# Editing a nanobody against Quinella ZapA

The target is the cell division protein ZapA from an unclassified Quinella, and the sequence used may represent just one domain of it. The binder is a 122-residue nanobody (VHH).

Target sequence: MAAKDDKPTGELKRVEVEIFGEVYRLRTEDPDGLAKLVHMVDSTMKQISQSTRTFAGSRIAVLAALKIAEDYMQLKRDYDELLHLLDENK

Starting nanobody: QVQLQESGGGLVQAGGSLRLSCAASGSSGVIYQMGWYRQAPGKEREFVATITLFGRTNYADSVKGRFTISRDNAKNTVYLQMNSLKPEDTAVYYCAVLELPSSGSDIFTSYWGQGTQVTVSS

Structure prediction before any mutation:
Amino acid sequence: MAAKDDKPTGELKRVEVEIFGEVYRLRTEDPDGLAKLVHMVDSTMKQISQSTRTFAGSRIAVLAALKIAEDYMQLKRDYDELLHLLDENK
Amino acid sequence: QVQLQESGGGLVQAGGSLRLSCAASGSSGVIYQMGWYRQAPGKEREFVATITLFGRTNYADSVKGRFTISRDNAKNTVYLQMNSLKPEDTAVYYCAVLELPSSGSDIFTSYWGQGTQVTVSS
């Protein structure tokens, strides 16, 4: 089957991303979406690094994950409250 | 190992205020969460308030609007401002922290203080 030239849905593209000074070489169907995620993680790690100054990168990654999780939980709480307000106004 | 030093407890009349402090020392990493718990005689220990390194707070319903938790990240110190105190607030108040050590196999380690007595007289 080596001669068949079929393109699968969603071509994989090679990208390089940098997260907290480390370069990762990946393949993705959505380079622009990945870049947005990488930027969020990288910027969060850099902010934490500036405020803590004593940490290895793996611990900064754990703190960044916690920060993003805290922001997610707050957003979810706000969303649930909006739903309750919309239901009360029916 | 993290050591916790509580202070600020005492006797106060109902309607009064107290400010508890708890300083954490000896951390090899970061104190992610700091908080307060209390235990009245004959009752189970109960949650009062927590605050994370990033400033997210949680309060027990019984203290919302009366108690305010805050922290100084540079000093690894947590505070509990207790206003409009009631006799029901009488308890031993324990400081507790959740540490993320700089290294090791455990991701989080909890530590507890020895407690400080708060007594609210009617």
């Amino acid at each position: 089957m080596a001669a068949k030239d079929d393109k699968p849905t969603g071509e994989l593209k090679r990208v390089e991303v940098e997260i907290f000074g480390e370069v990762y070489r990946l393949r993705t169907e959505d380079p622009d979406g990945l870049a947005k995620l990488v930027h969020m993680v990288d910027s969060t790690m850099k902010q934490i690094s500036q405020s803590t100054r004593t940490f290895a990168g793996s611990r900064i990654a754990v703190l960044a994950a916690l920060k993003i999780a805290e922001d997610y939980m707050q957003l979810k709480r706000d969303y649930d409250e909006l739903l309750h307000l919309l239901d009360e106004n029916k | 190992q993290v050591q916790l030093q509580e202070s600020g407890g005492g006797l106060v009349q109902a309607g009064g205020s107290l400010r508890l402090s708890c300083a954490a020392s000896g951390s090899s990493g970061v104190i992610y969460q700091m908080g307060w718990y209390r235990q009245a005689p004959g009752k189970e220990r109960e949650f009062v308030a927590t605050i994370t390194l990033f400033g997210r707070t949680n309060y027990a319903d019984s203290v919302k609007g009366r108690f305010t938790i805050s922290r100084d990240n540079a000093k690894n110190t947590v505070y509990l401002q207790m206003n409009s105190l009631k006799p029901e607030d009488t308890a031993v108040y324990y400081c507790a922290v959740l540490e993320l050590p700089s290294s090791g196999s455990d991701i989080f380690t909890s530590y507890w203080g020895q407690g400080t007595q708060v007594t609210v007289s009617s």

The site is a largely helical surface with an adjoining loop. On the target, Ile48, Val62, Leu63, Leu66 and the loop residue Phe55 provide hydrophobic surface, while Arg59, Lys67, Glu70 and Arg77 provide charge. All three CDRs of the nanobody take part. Residues are numbered sequentially along each chain, without an antibody numbering scheme.

Every structure here is a model, and every effect on binding is predicted by scoring those models, with nothing measured. Each round makes one edit to the current lead, which at first is the starting nanobody.

## CDR2 and the helical face

Round 1 makes F54R in CDR2, which is predicted to diminish binding sharply. In the current lead, the binder's Phe54 lies against the target's Ile48, Leu63, Leu66, Lys67 and Glu70. The arginine variant cannot be placed on the target with confidence, so its contacts are unknown. A flexible cation is probably a poor substitute for a ring among hydrophobic side chains, especially beside a lysine.

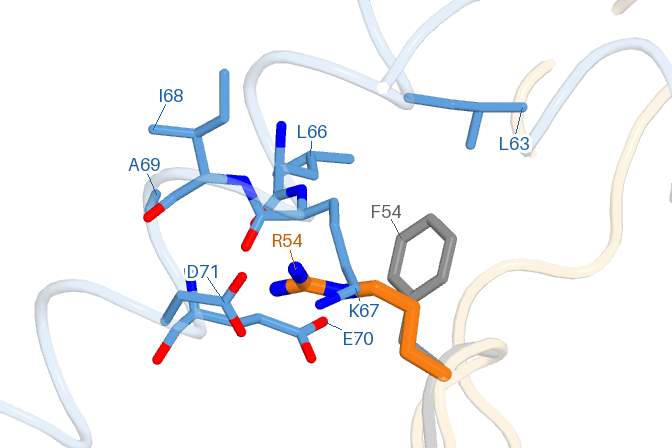
F54R laid onto the earlier design's pose near target Leu63, Leu66, Lys67 and Glu70, with the old side chain in gray, the new one in orange and target residues in blue. Dashes in these pictures mark polar contacts in a single prediction; a bond that most other predictions lack is treated as absent in the text.

T52E, also in CDR2, scores far below the current lead in round 2. The binder's Thr52 touches the target's Glu70 and forms a hydrogen bond with it. With glutamate there, the model again finds no reliable binding arrangement. The likely cause is that a hydrogen-bond donor has become a negative charge facing another negative charge.

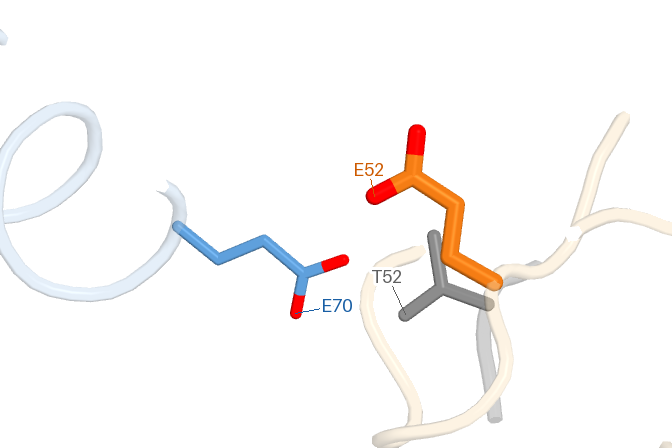
T52E beside the target's Glu70.

## CDR3, CDR1 and the target's loop

In round 3, the CDR3 edit S103A leaves predicted binding essentially unchanged. Serine only grazes the target's Arg59, and alanine does the same. The hydroxyl appears to contribute little, and the current lead keeps its serine.

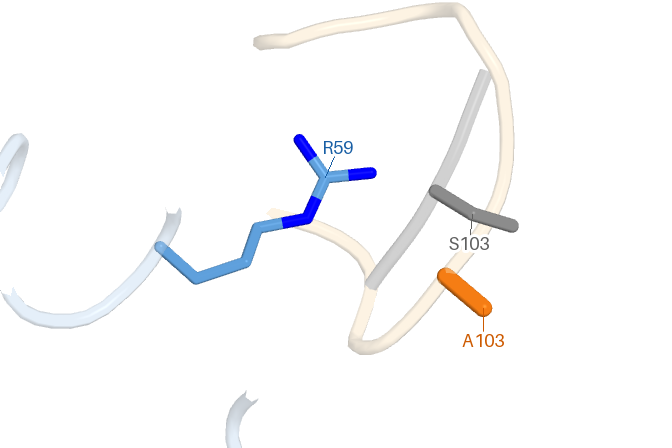
S103A near the target's Arg59.

Round 4 tries V30L in CDR1, and the variant ranks worse. The binder's Val30 rests against the target's Phe55 and Leu63. Leucine keeps Phe55 but trades Leu63 for the target's own Thr52, in the loop, while the binder's Leu100 picks up a contact with Phe55. The longer side chain may fit this corner less well, though the exchange of contacts does not clearly explain the drop. Valine stays.

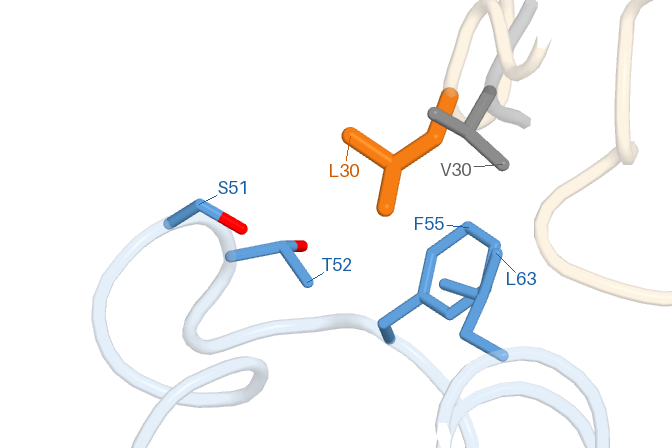
V30L among the target's Ser51, Thr52, Phe55 and Leu63.

## Around the target's Leu66 and Glu70

The CDR2 edit in round 5, T52M, is predicted to destabilize the complex. Methionine still touches the target's Glu70 but cannot supply threonine's hydrogen bond, and the binder's Phe54 slips away from the target's Leu63. The cost plausibly comes from giving up a polar interaction and gaining nothing in return.

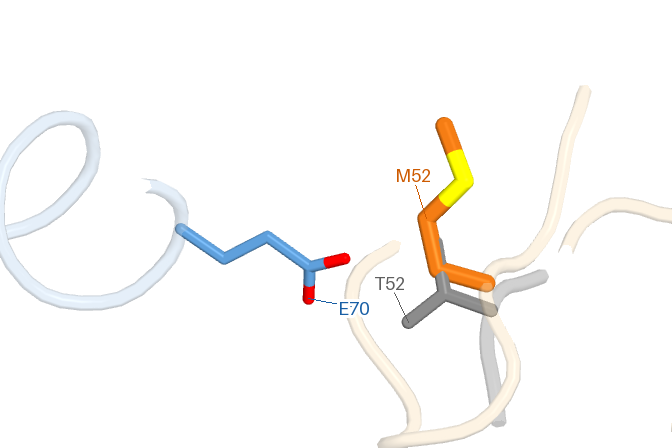
T52M next to the target's Glu70.

Round 6 puts T52R at the same position, and it scores below the current lead. Arginine replaces the hydrogen bond to the target's Glu70 with a salt bridge, which looks attractive in isolation. However, the binder's Phe54 and Arg56 both lose their close contact with that glutamate. Making room for the long side chain may disturb the loop more than the charge pair repays, and threonine is retained.

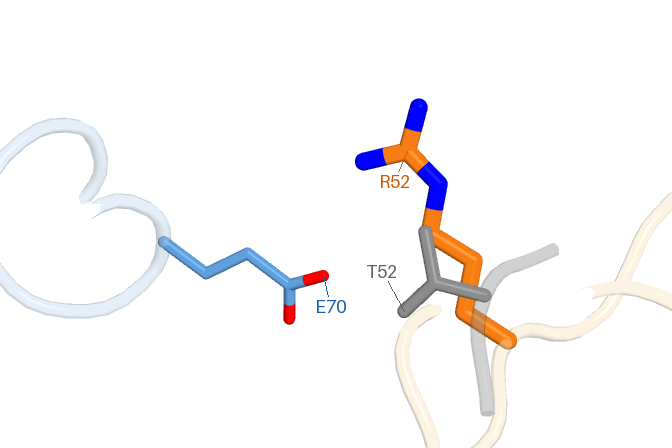
T52R with the target's Glu70.

With F54L in round 7, the design ranks far worse. The phenylalanine contacts that run from the target's Ile48 to Glu70 give way to a model too uncertain to interpret. Leucine is hydrophobic too, so the result suggests that this position also depends on the size or flat shape of the ring.

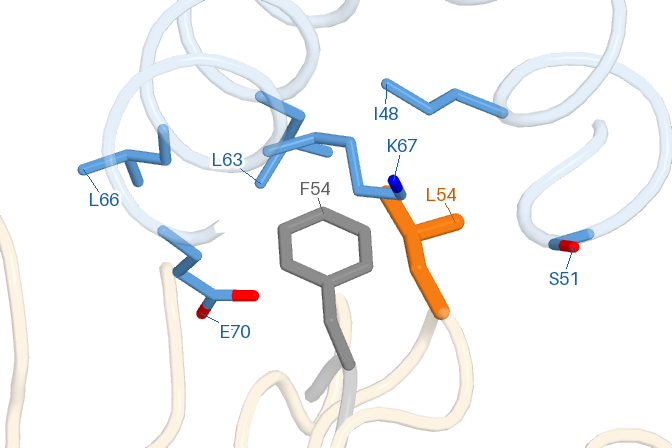
F54L among the target's Ile48, Leu63, Leu66, Lys67 and Glu70.

Round 8 makes F108L in CDR3, which scores level with the current lead. The binder's Phe108 leans on the target's Leu66, whereas leucine makes no lasting contact with the target. Elsewhere, the binder's Arg56 gains a salt bridge to the target's Asp71, and its Phe54 loses touch with Glu70. Either the ring at 108 matters little or these shifts cancel out. The edit is not kept.

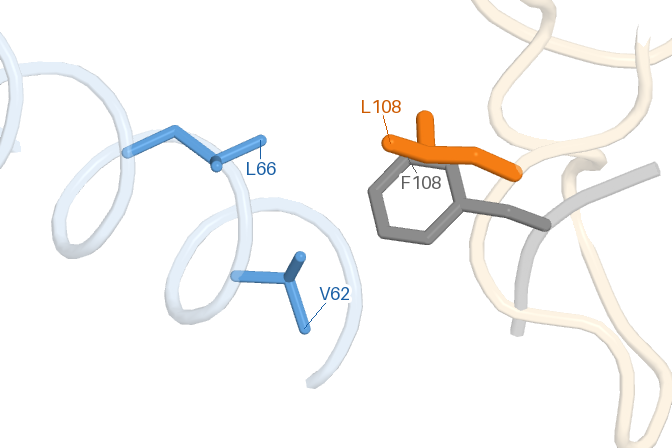
F108L near the target's Val62 and Leu66.

## The flanks at the target's Arg77 and Arg59

In round 9, R56F in CDR2 is predicted to boost binding. The binder's Arg56 touches the target's Glu70 but also brings its positive charge close to the target's Arg77. Phenylalanine keeps the Glu70 contact and extends along the helix to Met73, Gln74 and Arg77. Its neighbors join in, with the backbone of the binder's Thr57 and its Asn58 each forming a hydrogen bond to Arg77.

The gain probably combines relief of charge repulsion with better surface coverage, since an aromatic ring can lie against methionine and the aliphatic stems of polar side chains. This variant becomes the current lead.

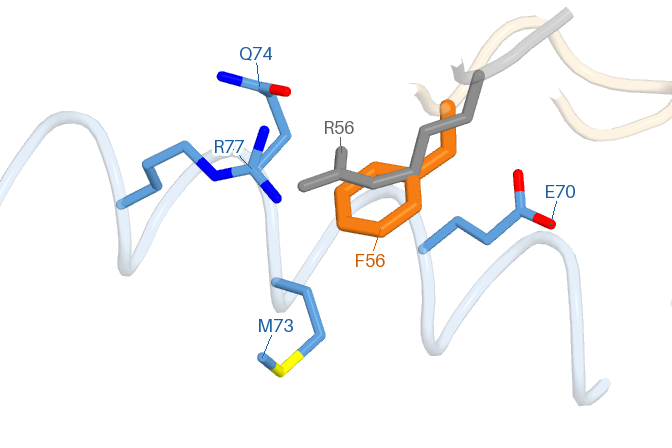
R56F with the target's Glu70, Met73, Gln74 and Arg77.

G104D, the CDR3 edit of round 10, makes no clear difference to predicted binding. The binder's Gly104 hydrogen-bonds to the target's Arg59 through its backbone, and aspartate forms a salt bridge instead. One polar link replaces another, perhaps with no net benefit because charged groups must shed water to pair. Glycine remains.

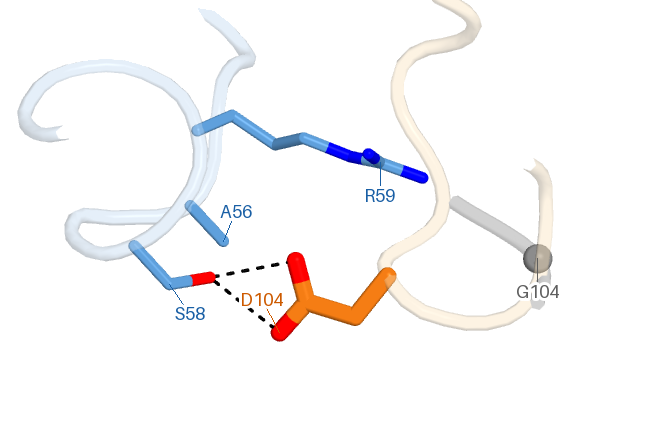
G104D near the target's Ala56, Ser58 and Arg59, with the old binder laid onto the new pose.

## The hydrophobic surface around the target's Leu63

Round 11 makes L100M in CDR3, and the result scores above the current lead. Going into this round, the binder's Leu100 touches the target's Phe55, Arg59 and Leu63. Methionine holds all of these and also reaches Val62. The binder's Ile107 settles against Val62 too, although its Ser103 loses a backbone hydrogen bond to Arg59. A longer, unbranched side chain seems to follow this hydrophobic surface more closely. The current lead now carries both R56F and L100M.

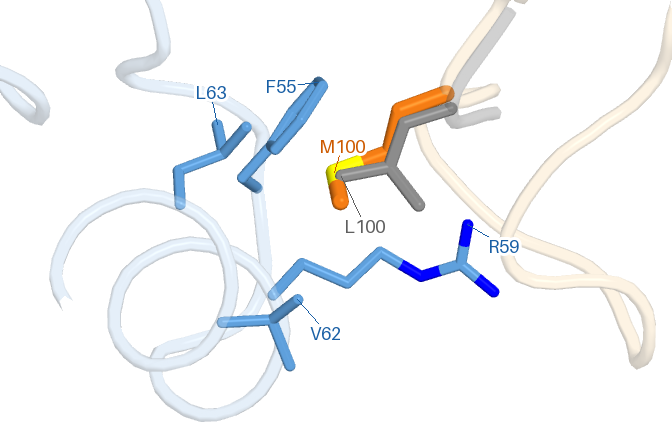
L100M among the target's Phe55, Arg59, Val62 and Leu63.

Round 12 repeats F54L on this updated design, where it is predicted to destabilize the complex severely. The binder's Phe54 here touches the target's Ile48, Leu63, Lys67 and Glu70. Leucine reaches only Ile48 and Lys67, and the hydrogen bond from the binder's Asn58 to the target's Arg77 disappears. The smaller side chain apparently cannot span the patch, and the gains made elsewhere do not make the ring dispensable.

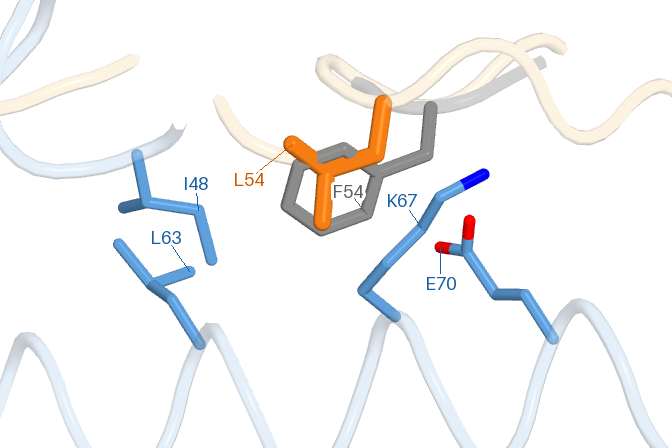
F54L with the target's Ile48, Leu63, Lys67 and Glu70.

## Along the CDR loops

P101R in CDR3 ranks neither better nor worse in round 13. Both proline and arginine hydrogen-bond to the target's Arg59 through the backbone, an interaction that needs no particular side chain. The binder's Ser103 regains its backbone bond to Arg59, while its Ile107 and Phe108 lose the target's Val62 and Leu66, respectively. These gains and losses may offset each other, and proline stays in the current lead.

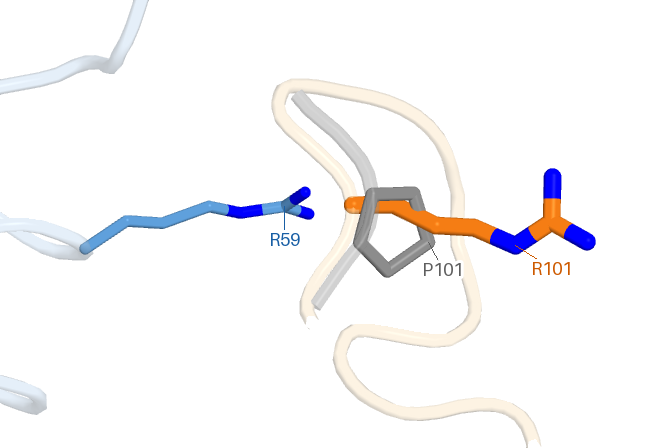
P101R beside the target's Arg59.

Round 14 introduces G55K in CDR2, with little effect on the predicted stability of the complex. Neither the binder's Gly55 nor the lysine engages the target consistently. Although the position lies between the binder's Phe54 and Phe56, its side chain probably faces solvent. The edit is not carried forward.

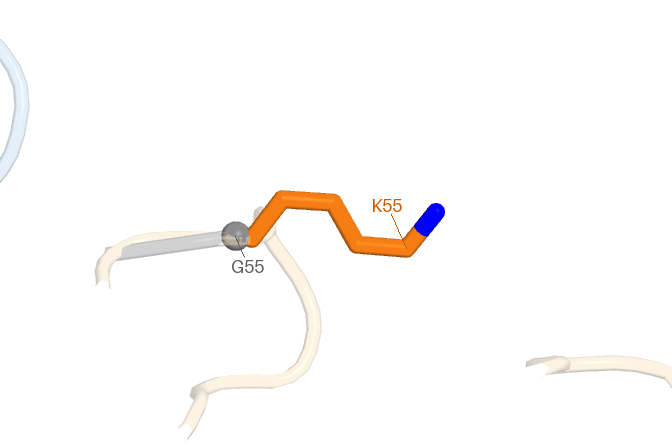
G55K, with no target residue close enough to be drawn.

In round 15, the CDR2 edit T52F scores about the same as the current lead. Phenylalanine touches the target's Glu70 without threonine's hydrogen bond, but the backbones of the binder's Phe54 and Gly55 now bond to that glutamate. The binder's Val30 gains contact with the target's Leu63 as Phe54 loses it, and Phe108 leaves the target's Leu66.

The new backbone bonds may make up for the missing hydroxyl, a compensation not seen with methionine, although that edit was made on an earlier design. With no net gain, threonine stays.

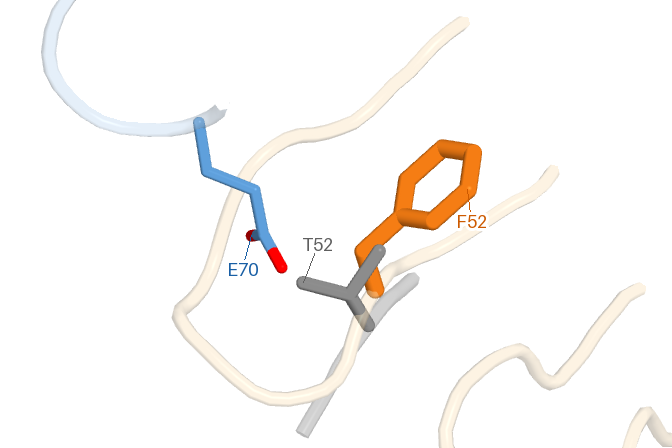
T52F next to the target's Glu70.

Round 16 tries F54H in CDR2, and it is predicted to diminish binding greatly. Histidine preserves phenylalanine's contacts with the target's Ile48, Lys67 and Glu70 but misses Leu63, and the binder's Ser102 comes away from the target's Phe55. Those losses look modest for so large a drop. Taken with the arginine and leucine variants, the result suggests that the position needs a ring that is both large and nonpolar.

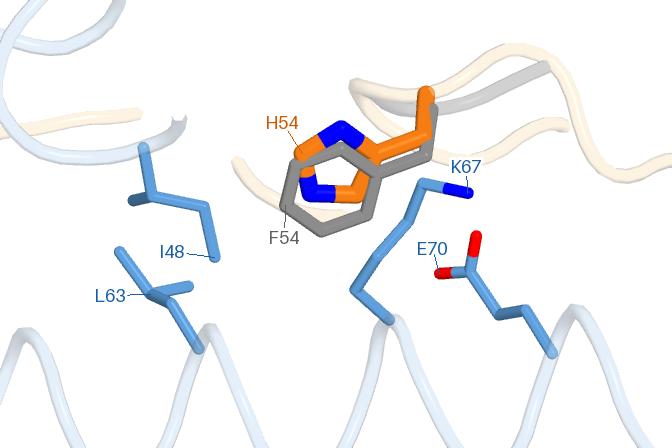
F54H among the target's Ile48, Leu63, Lys67 and Glu70.

For G55S in round 17, the ranking hardly moves. Like the glycine it replaces in CDR2, serine has no persistent partner on the target. The binder's Phe54 loses its contact with the target's Leu63 at no evident cost, which suggests that this contact alone does not explain why phenylalanine is favored. Glycine is kept.

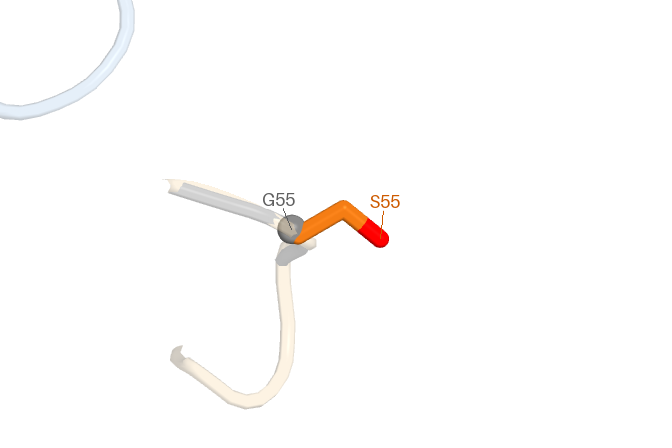
G55S, with no target residue near enough to show.

The CDR1 edit Y32R, in round 18, ranks far worse than the current lead. The binder's Tyr32 lies against the target's Leu66 and hydrogen-bonds to Glu70. Arginine could in principle pair with that glutamate, but the variant yields no dependable model of the complex. Tyrosine probably suits the spot because it offers a rigid ring to the leucine and a hydroxyl to the acid at the same time.

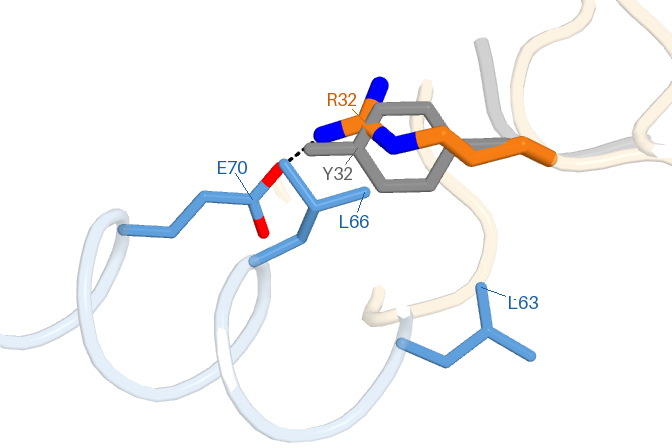
Y32R near the target's Leu63, Leu66 and Glu70.

Round 19 makes T57D in CDR2, and predicted binding holds steady. Aspartate keeps the backbone hydrogen bond that the binder's Thr57 makes to the target's Arg77 and adds a salt bridge. Meanwhile, the binder's Asn58 loses its hydrogen bond to the same arginine. The new charge appears to exchange one partner of Arg77 for another, and the edit is not adopted.

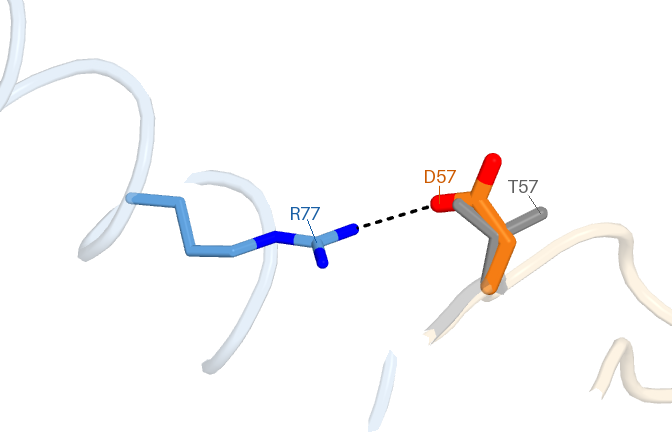
T57D beside the target's Arg77.

## The resulting design

The best design overall is the one from round 11, which carries R56F and L100M. It ranks far better than the starting nanobody, and its interface is modelled with confidence.

Final nanobody: QVQLQESGGGLVQAGGSLRLSCAASGSSGVIYQMGWYRQAPGKEREFVATITLFGFTNYADSVKGRFTISRDNAKNTVYLQMNSLKPEDTAVYYCAVLEMPSSGSDIFTSYWGQGTQVTVSS

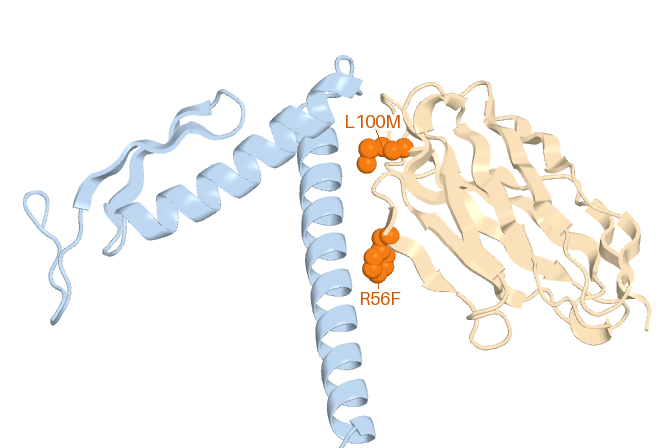
The whole final complex, with the target in pale blue, the binder in pale orange and the side chains that differ from the start as orange spheres.

## What this target wants from a binder

The predictions favor an interface built around aromatic residues. The binder's Phe54 covers the target's Ile48, Leu63, Lys67 and Glu70, and arginine, leucine and histidine all score far below it. The binder's Tyr32 serves both Leu66 and Glu70, and arginine is a poor substitute there as well. At binder position 52, threonine supplies a compact hydrogen-bond donor for Glu70. Phenylalanine is tolerated, but methionine, arginine and especially glutamate are disfavored.

The predicted gains come from extending nonpolar contact on either side of this center. Position 56 favors phenylalanine along the target's Met73, Gln74 and Arg77 over a positive charge near that arginine. Position 100 favors methionine across the target's Phe55, Arg59, Val62 and Leu63. Nearby, position 30 does better with valine than with the longer leucine.

Binder positions 55, 57, 101, 103, 104 and 108 accept the substitutions tried without improving. New salt bridges to the target's Arg59, Glu70 or Arg77 bring no predicted gain, and each comes at the expense of an existing interaction. The predictions therefore favor keeping the central rings, fitting hydrophobic side chains closely to the helical surface, and avoiding like charges opposite the target's Glu70 and Arg77.